Side-chain replacements in an antibody Fv directed at a YolD-like protein

The target was a YolD-like protein from an unclassified Paenibacillus: MRTAKPWPDEGRLKPNEEDEIKRVIALQLMRPVIEDNRQKLLEHKGVLQRAYRMTLEVFAQRTSEELQRERRRLSNERIHVRQVVPRRGMIVMSYTCRSFPGELELTHQEAEYLREQLIDDYIEFFFGRKS

The starting Fv, its heavy (H:) and light (L:) chains each numbered sequentially, was: VH: QVQLTESGPGLVAPSQSLSITCTVSGFSSHYVRDHWVRQPPGKGLEWLVVITQFGKIIYNSALKSRLSISKDNSKSQVFLKMNSLQTDDTAMYYCARQLNNFYWGQGTTLTVSS VL: DIELTQSPATLSVTPGDSVSLSCRASQSVSSKLHWYQQKSHESPRLLIKYASTLQSGIPSRFSGSGSGTDFTLSINSVETEDFGMYFCQQADLRSYTFGGGTKLEIK

Here is the predicted structure of the unmutated complex.
Amino acid sequence: MRTAKPWPDEGRLKPNEEDEIKRVIALQLMRPVIEDNRQKLLEHKGVLQRAYRMTLEVFAQRTSEELQRERRRLSNERIHVRQVVPRRGMIVMSYTCRSFPGELELTHQEAEYLREQLIDDYIEFFFGRKS
Amino acid sequence: QVQLTESGPGLVAPSQSLSITCTVSGFSSHYVRDHWVRQPPGKGLEWLVVITQFGKIIYNSALKSRLSISKDNSKSQVFLKMNSLQTDDTAMYYCARQLNNFYWGQGTTLTVSS
Amino acid sequence: DIELTQSPATLSVTPGDSVSLSCRASQSVSSKLHWYQQKSHESPRLLIKYASTLQSGIPSRFSGSGSGTDFTLSINSVETEDFGMYFCQQADLRSYTFGGGTKLEIK
């Protein structure tokens, strides 16, 4: 069970800052999914194997670039995030916000939702057309 | 605090065009989708259009020929234009910004009346 | 286009009652269905995302279920603050549609 402490205003996440940390969580959770799929691809032959491998590579590259970008953005707000960790039915991100410690906890259902949003963004970025 | 504020003409005559601006403050992310939604008096919500972080625009198909959306990221503004207004376009017009959550403006009323 | 049909149009209840609001899609939307609350003179507020995921800060008496075409918002033990309009929304990256709404009112 997470214990929340009341911090002064500068130690509290704004709603958009919480959402930005959740995007970092989704990006960090995407990495092991991509790696697991790369491993499984080595054991499975198909007509489209090369296309699947290249898709995984572009998603991995995008994930790394966005993680770097989002960490810099949060750091400009004096928010520093750690690696997300699983904790019995939950996904937990520890952070500091303007020198105050905190944690965000997500259910696996919410984490899955965040990954689905990220996949939709990747599909649009790599395969969508601008209007 | 995250705030979205719509600004528009209030009253327009039939056959004219609507231009509304949504100004967003309190946001520091560029991975957002920006929406316009309207609500006629006493009726439900009608989604109009979205512009994505990558510039893709998705329209309500029934209104596509009359709508355009654009944004100016340097001013944190999103713009709606709607042509050929008729009296049944009278509604509250909301902008909304989507990240993980949806952040709604307070709305601006448009009345189309001769 | 996808149509969302909400029923009933109006639901009159006494605080403490448990209720279910229905939303039916004209074609499958998988789980990409969201629920909003709108009180008089306010902007909509997101309650449930992706059919069943409770939005942060929403009381646990709210829950959602369903997939495909049939979806339900449930309120266990309605409180006086819950009266107002409820909308379902299909929100895919390719299209967005709202239902007509259900008014929850005091009996």
């Amino acid at each position: 069970m997470r214990t929340a402490k009341p911090w002064p205003d500068e130690g509290r996440l704004k709603p958009n800052e919480e959402d930005e940390i959740k995007r970092v969580i989704a990006l960090q959770l995407m990495r092991p999914v991509i790696e697991d799929n790369r491993q499984k691809l080595l054991e499975h032959k198909g007509v489209l194997q090369r296309a699947y491998r290249m898709t995984l590579e572009v998603f991995a590259q995008r994930t790394s670039e966005e993680l770097q970008r989002e960490r810099r953005r949060l750091s400009n707000e004096r928010i520093h995030v750690r690696q997300v960790v699983p904790r019995r039915g939950m996904i937990v991100m520890s952070y500091t916000c303007r020198s105050f410690p905190g944690e965000l906890e997500l259910t696996h259902q919410e984490a899955e939702y965040l990954r689905e949003q990220l996949i939709d963004d990747y599909i649009e970025f790599f395969f969508g057309r601008k209007s | 605090q995250v705030q979205l504020t719509e600004s528009g003409p209030g009253l327009v005559a039939p056959s004219q065009s609507l231009s509304i601006t949504c100004t967003v403050s309190g946001f520091s992310s560029h991975y957002v989708r920006d929406h316009w939604v309207r609500q006629p008096p006493g009726k439900g919500l009608e989604w109009l259009v979205v512009i994505t972080q990558f510039g893709k625009i998705i329209y309500n198909s029934a209104l596509k020929s009359r709508l355009s959306i654009s944004k100016d990221n340097s001013k944190s503004q999103v713009f709606l234009k709607m042509n050929s207004l008729q009296t049944d376009d009278t509604a509250m017009y909301y902008c909304a910004r989507q990240l993980n959550n949806f952040y709604w403006g307070q709305g601006t009323t448009l009345t189309v009346s001769s | 286009d996808i149509e969302l049909t909400q029923s009933p149009a109006t639901l009159s209840v006494t605080p403490g009652d448990s209720v279910s609001l229905s939303c039916r899609a004209s074609q499958s939307v998988s789980s990409k269905l969201h629920w909003y609350q709108q009180k008089s003179h306010e902007s909509p507020r997101l309650l449930i995302k992706y059919a069943s995921t409770l939005q942060s800060g929403i009381p646990s008496r709210f829950s959602g279920s369903g997939s495909g075409t049939d979806f339900t918002l449930s309120i266990n033990s309605v409180e006086t603050e819950d009266f107002g309009m409820y909308f379902c929304q299909q929100a895919d990256l390719r299209s967005y549609t709202f239902g007509g709404g259900t008014k929850l009112e005091i009996k």

All structures and effects on binding were computed predictions, not measurements.

The L:A91I mutant was predicted to bind far more avidly than the starting design and became the template. In CDR-L3, alanine had made no steady contact, whereas isoleucine packed against target Y113 (target residues carry no prefix) and hydrogen-bonded to it through the backbone. The larger hydrophobic side chain plausibly suited the aromatic ring, although the pose also shifted, adding hydrogen bonds from H:Q98 to Y113 and H:N100 to E110.

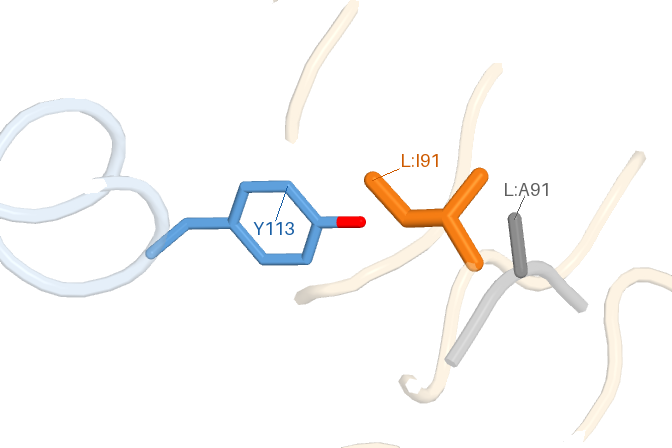
L:A91I beside Y113, with the old binder laid onto the new pose, the old side chain gray, the new orange and the target blue. These views use one predicted model apiece and draw its polar contacts as dashes; the text goes by what most predictions agree on, which may be fewer bonds.

Predicted binding strength for the H:K56H, H:Q98K variant was far lower than for the template. Both positions kept their respective partners, E124 and Y113, but the H:R33 salt bridge moved from D120 to E124, and L:I91 lost its bond to Y113. The damage may therefore have been indirect.

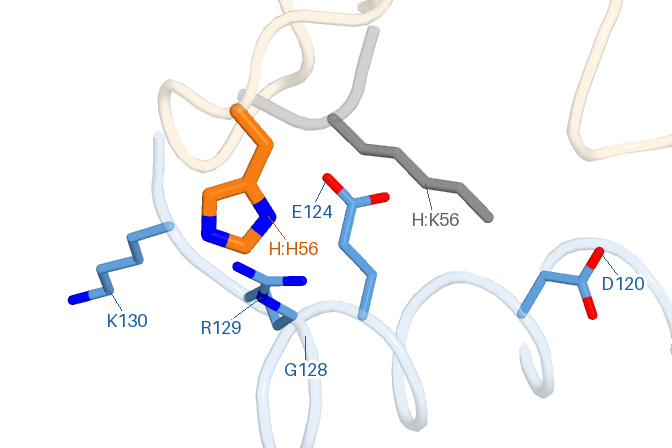
H:K56H with D120, E124 and R129.

The H:L99N variant's modelled grip was looser than the template's. In CDR-H3, leucine had rested against D19 and E20; asparagine hydrogen-bonded to D19 but left E20. The polar bond apparently did not repay the lost packing.

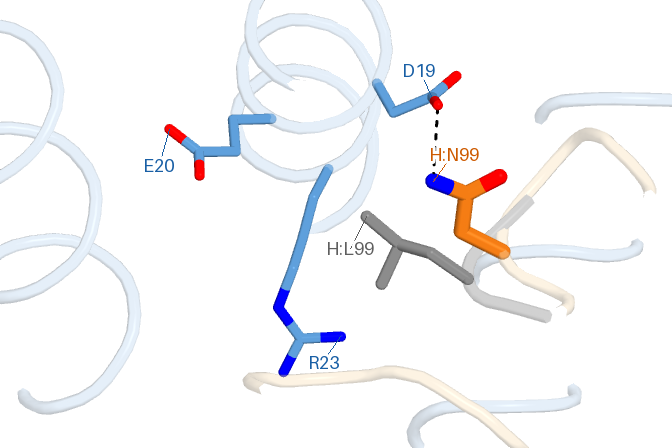
H:L99N with D19, E20 and R23.

Variant H:Y103F, L:Y96L showed a computed loss in affinity. Lacking the tyrosine hydroxyl, H:F103 still lay against P15 but gave up hydrogen bonds to its backbone and to D19. The light-chain replacement removed a glancing contact with Y113, and the L:I91 bond there also disappeared. Either replacement could have been responsible.

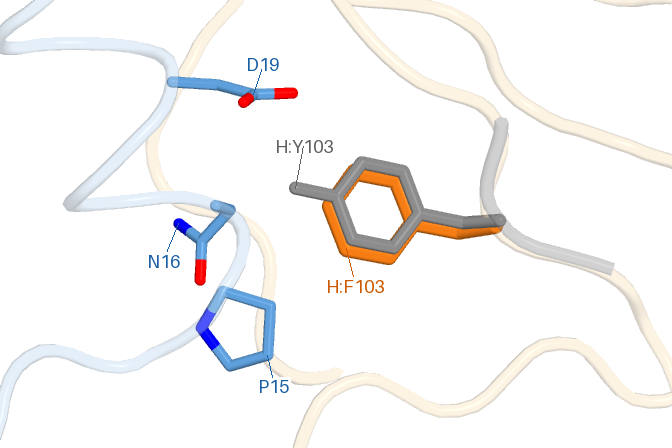
H:Y103F with P15, N16 and D19.

For H:F54I with H:Y103S, the predicted binding outlook was negative. In CDR-H2, isoleucine retained the packing against D121 and F125 and added E124, whereas the short H:S103 reached neither P15 nor D19. That loss seemed the likelier cause, though it was not isolated.

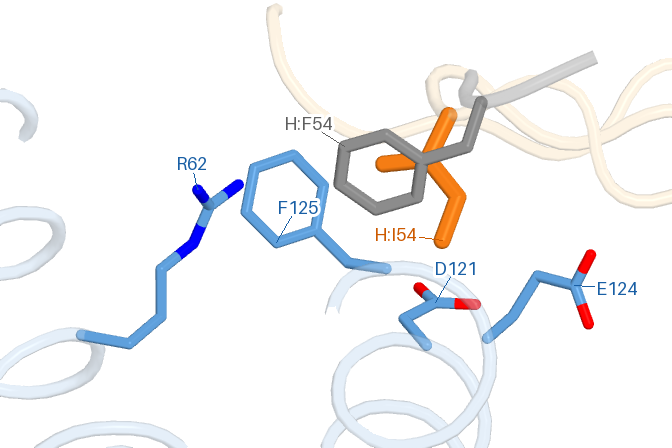
H:F54I with R62, D121, E124 and F125.

The H:R33P, L:Y50V mutant was expected to bind far less avidly than the template. H:R33 in CDR-H1 had formed salt bridges with D120 and D121, which proline could not supply, and L:Y50 in CDR-L2 had covered E110 and Y113. No reliable pose emerged from which to read new contacts.

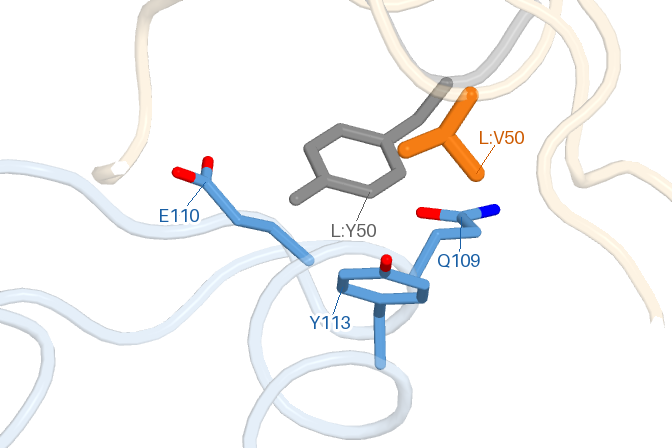
L:Y50V, laid onto the earlier pose, with Q109, E110 and Y113.

Modelled binding strength for the H:Q53P, L:D92S variant was higher than for the template, and both replacements were kept. In CDR-H2, proline packed against D121, which glutamine had only grazed. Neither L:D92 nor L:S92 made steady contact. Closer packing may have helped, as may removing a negative charge near an acidic surface.

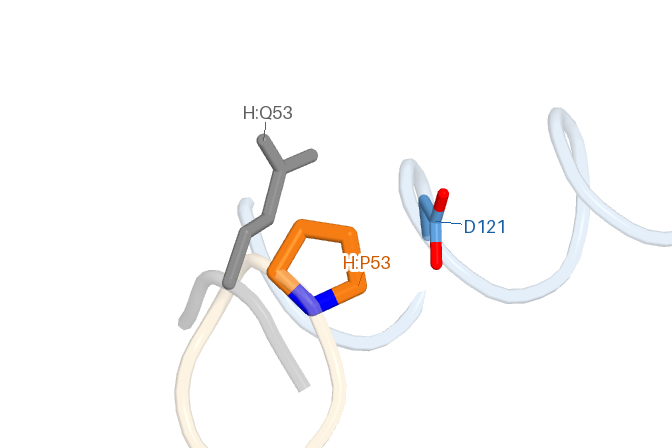
H:Q53P beside D121.

The H:N100D, L:Y50E variant's predicted grip was much looser than the new template's. H:N100 had touched D19 and L114 and hydrogen-bonded to E110, which L:Y50 also contacted. The complex could not be modelled with confidence, but two new carboxylates near E110 would plausibly have been repelled.

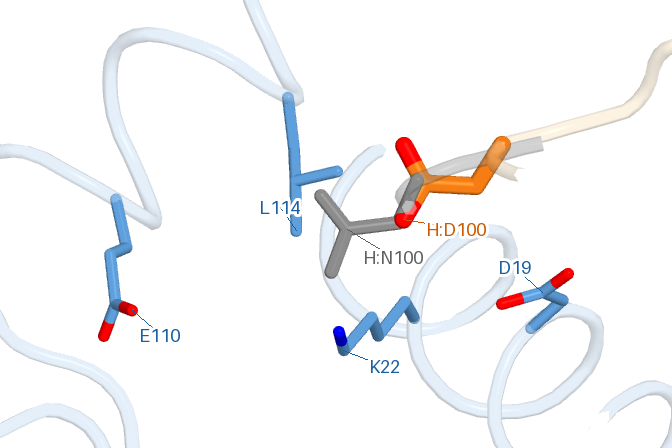
H:N100D with D19, K22, E110 and L114.

Variant H:L99N, repeated on this template, gave a computed loss in affinity. Asparagine again exchanged packing against E20 for a hydrogen bond to D19, and neighbouring H:N100 lost its bond to E110. The repetition suggested that leucine's nonpolar bulk fitted better despite the acidic surroundings.

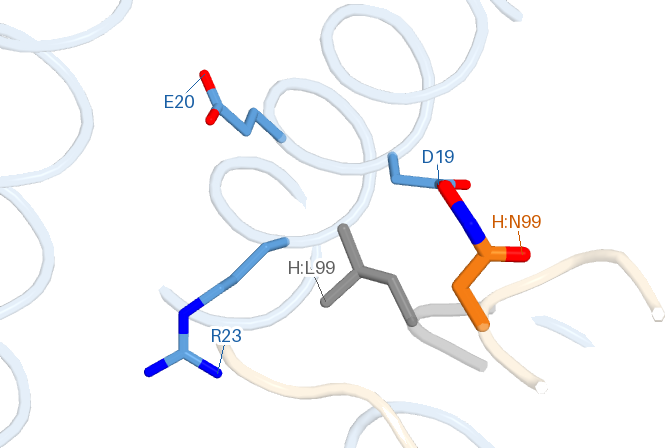
H:L99N with D19, E20 and R23.

The predicted binding outlook for L:Y50R with L:I91L was strongly negative. Arginine stayed against Y113 but left E110 and paired with D120 in a shifted pose. Leucine lost both the packing and the backbone bond that isoleucine had made with Y113. Its different branching, or the arginine's pull toward D120, may have displaced it.

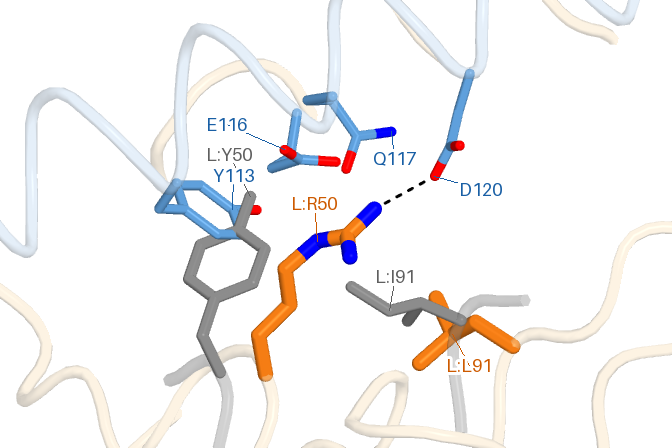
L:Y50R and L:I91L with Y113, E116, Q117 and D120, the old binder laid onto the new pose.

The H:R33G, H:N100L mutant was predicted to bind far less avidly than the template. Glycine removed the side chain that had lain against Q117 and paired with D121, while leucine's side chain could not reproduce the asparagine's hydrogen bond to E110. Without a trustworthy pose, these explanations remained inferences.

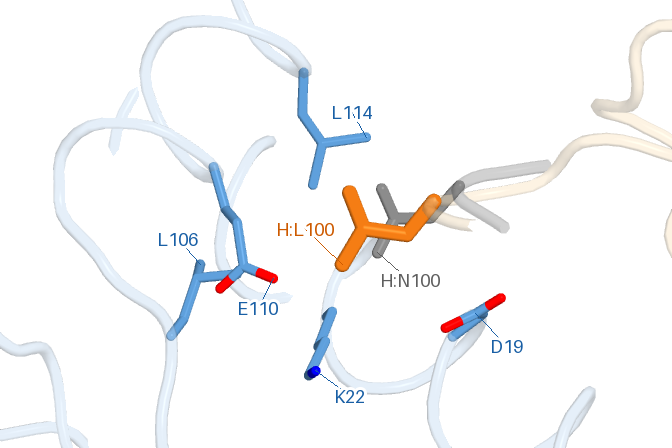
H:N100L with D19, K22, E110 and L114.

Computed binding strength for the H:G26Y, L:Y50N variant fell far below the template's. A bulky ring replaced a CDR-H1 glycine that had brushed N16, and a small polar amide replaced the ring covering E110 and Y113. The resulting pose was too uncertain for its contacts to explain the loss.

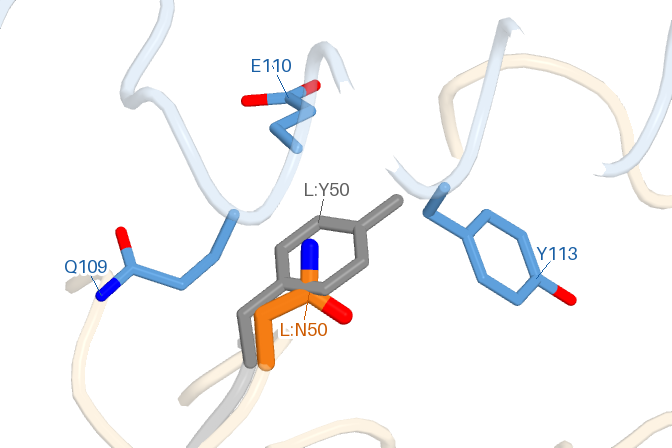
L:Y50N, laid onto the earlier pose, with Q109, E110 and Y113.

The H:F27M, H:K56F variant's modelled grip was much looser than the template's. In CDR-H1, methionine lost the contact that phenylalanine had made with N16. H:F56 still met E124, but without lysine's complementary charge. New contacts elsewhere, including a salt bridge from L:R94 to D120, apparently did not compensate.

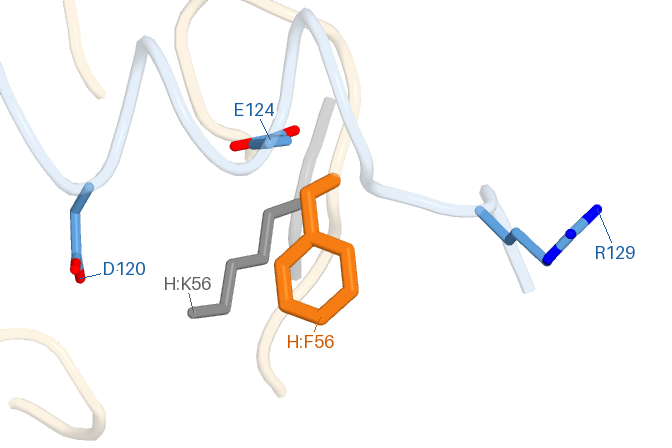
H:K56F with D120, E124 and R129.

Variant H:S29P, L:L93N showed a predicted loss in affinity. Proline gave up only a marginal contact with R73, whereas asparagine abandoned the CDR-L3 leucine's packing across Y113, E116 and Q117. The L:I91 bond to Y113 also vanished, pointing tentatively to the light-chain replacement.

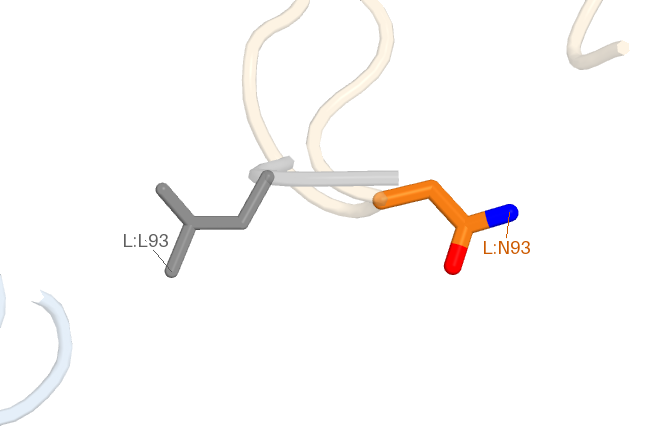
L:L93N, with the old binder laid onto the new pose.

For H:I57T with L:Y50V, the predicted binding outlook was positive, and this variant became the template. Neither H:I57 nor H:T57 contacted the target steadily. Valine kept the packing against E110 and Y113 and added Q109, while hydrogen bonds formed from L:T53 to T107 and H:Q98 to Q117. The smaller side chain may have let CDR-L2 settle closer, although the two replacements were not separated. Its acceptance here also suggested that H:R33P had caused the earlier paired loss.

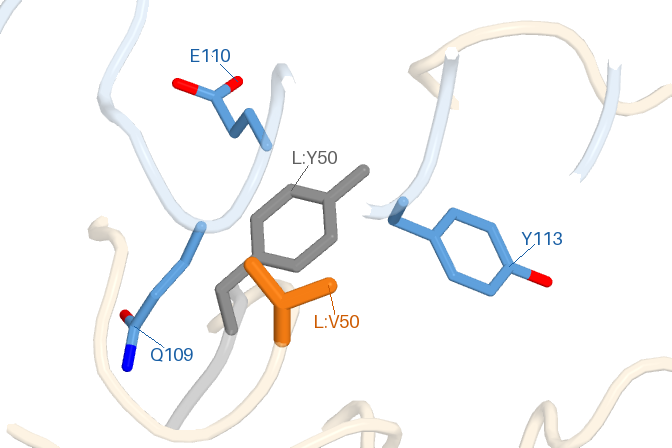
L:Y50V with Q109, E110 and Y113.

The H:H30Y, H:T52N mutant was expected to bind less avidly than this template. Two faint contacts became firmer, with tyrosine packing against R73 and asparagine hydrogen-bonding to D121, but H:Q98 lost its bond to Q117. The contacts did not clearly explain the decline.

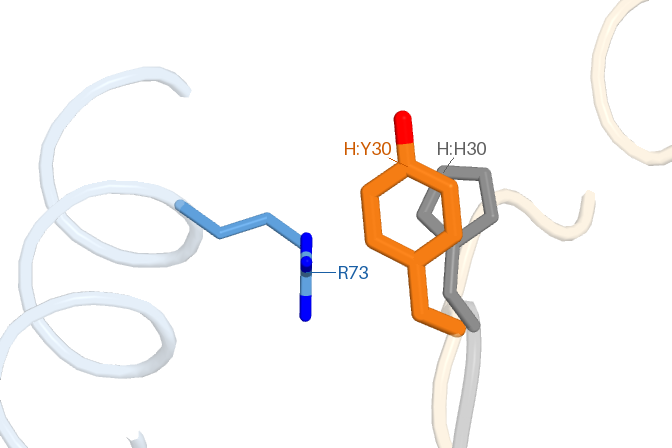
H:H30Y beside R73.

The best design, predicted to bind far better than the start, carried L:A91I, H:Q53P, L:D92S, H:I57T and L:Y50V: VH: QVQLTESGPGLVAPSQSLSITCTVSGFSSHYVRDHWVRQPPGKGLEWLVVITPFGKTIYNSALKSRLSISKDNSKSQVFLKMNSLQTDDTAMYYCARQLNNFYWGQGTTLTVSS VL: DIELTQSPATLSVTPGDSVSLSCRASQSVSSKLHWYQQKSHESPRLLIKVASTLQSGIPSRFSGSGSGTDFTLSINSVETEDFGMYFCQQISLRSYTFGGGTKLEIK

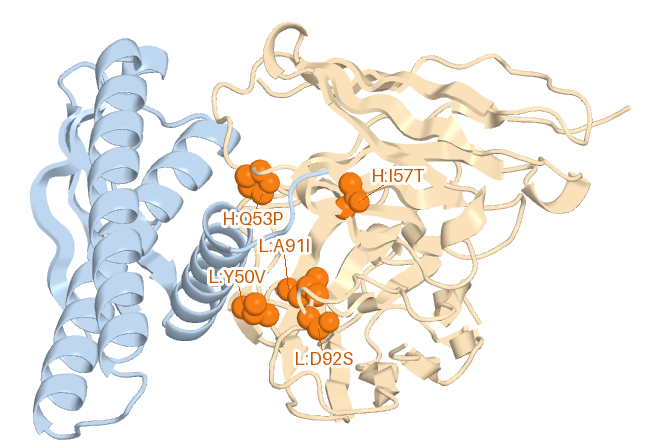
The final complex, with the target pale blue, the binder pale orange and the side chains differing from the start as orange spheres.

Overall, the predictions favored aliphatic side chains around Y113: L:I91, the only gain isolated to one replacement, together with L:V50 and L:L93. Against the acidic helical surface they favored positive charge or hydrogen-bond donors, notably H:R33 at D120 and D121, L:K49 and H:N100 at E110, and H:Y103 at D19 and the P15 backbone. Neutral, polar H:Q98 linked Y113 and Q117, while nonpolar packing came from H:L99 at D19, H:F27 at N16, and H:P53 and H:F54 at D121. The predictions disfavored asparagine in place of H:L99. Less certainly, because the replacements came in pairs, they also disfavored removing H:R33 or the H:Y103 hydroxyl, placing carboxylates near E110, and putting polar or charged residues at the aliphatic positions around Y113.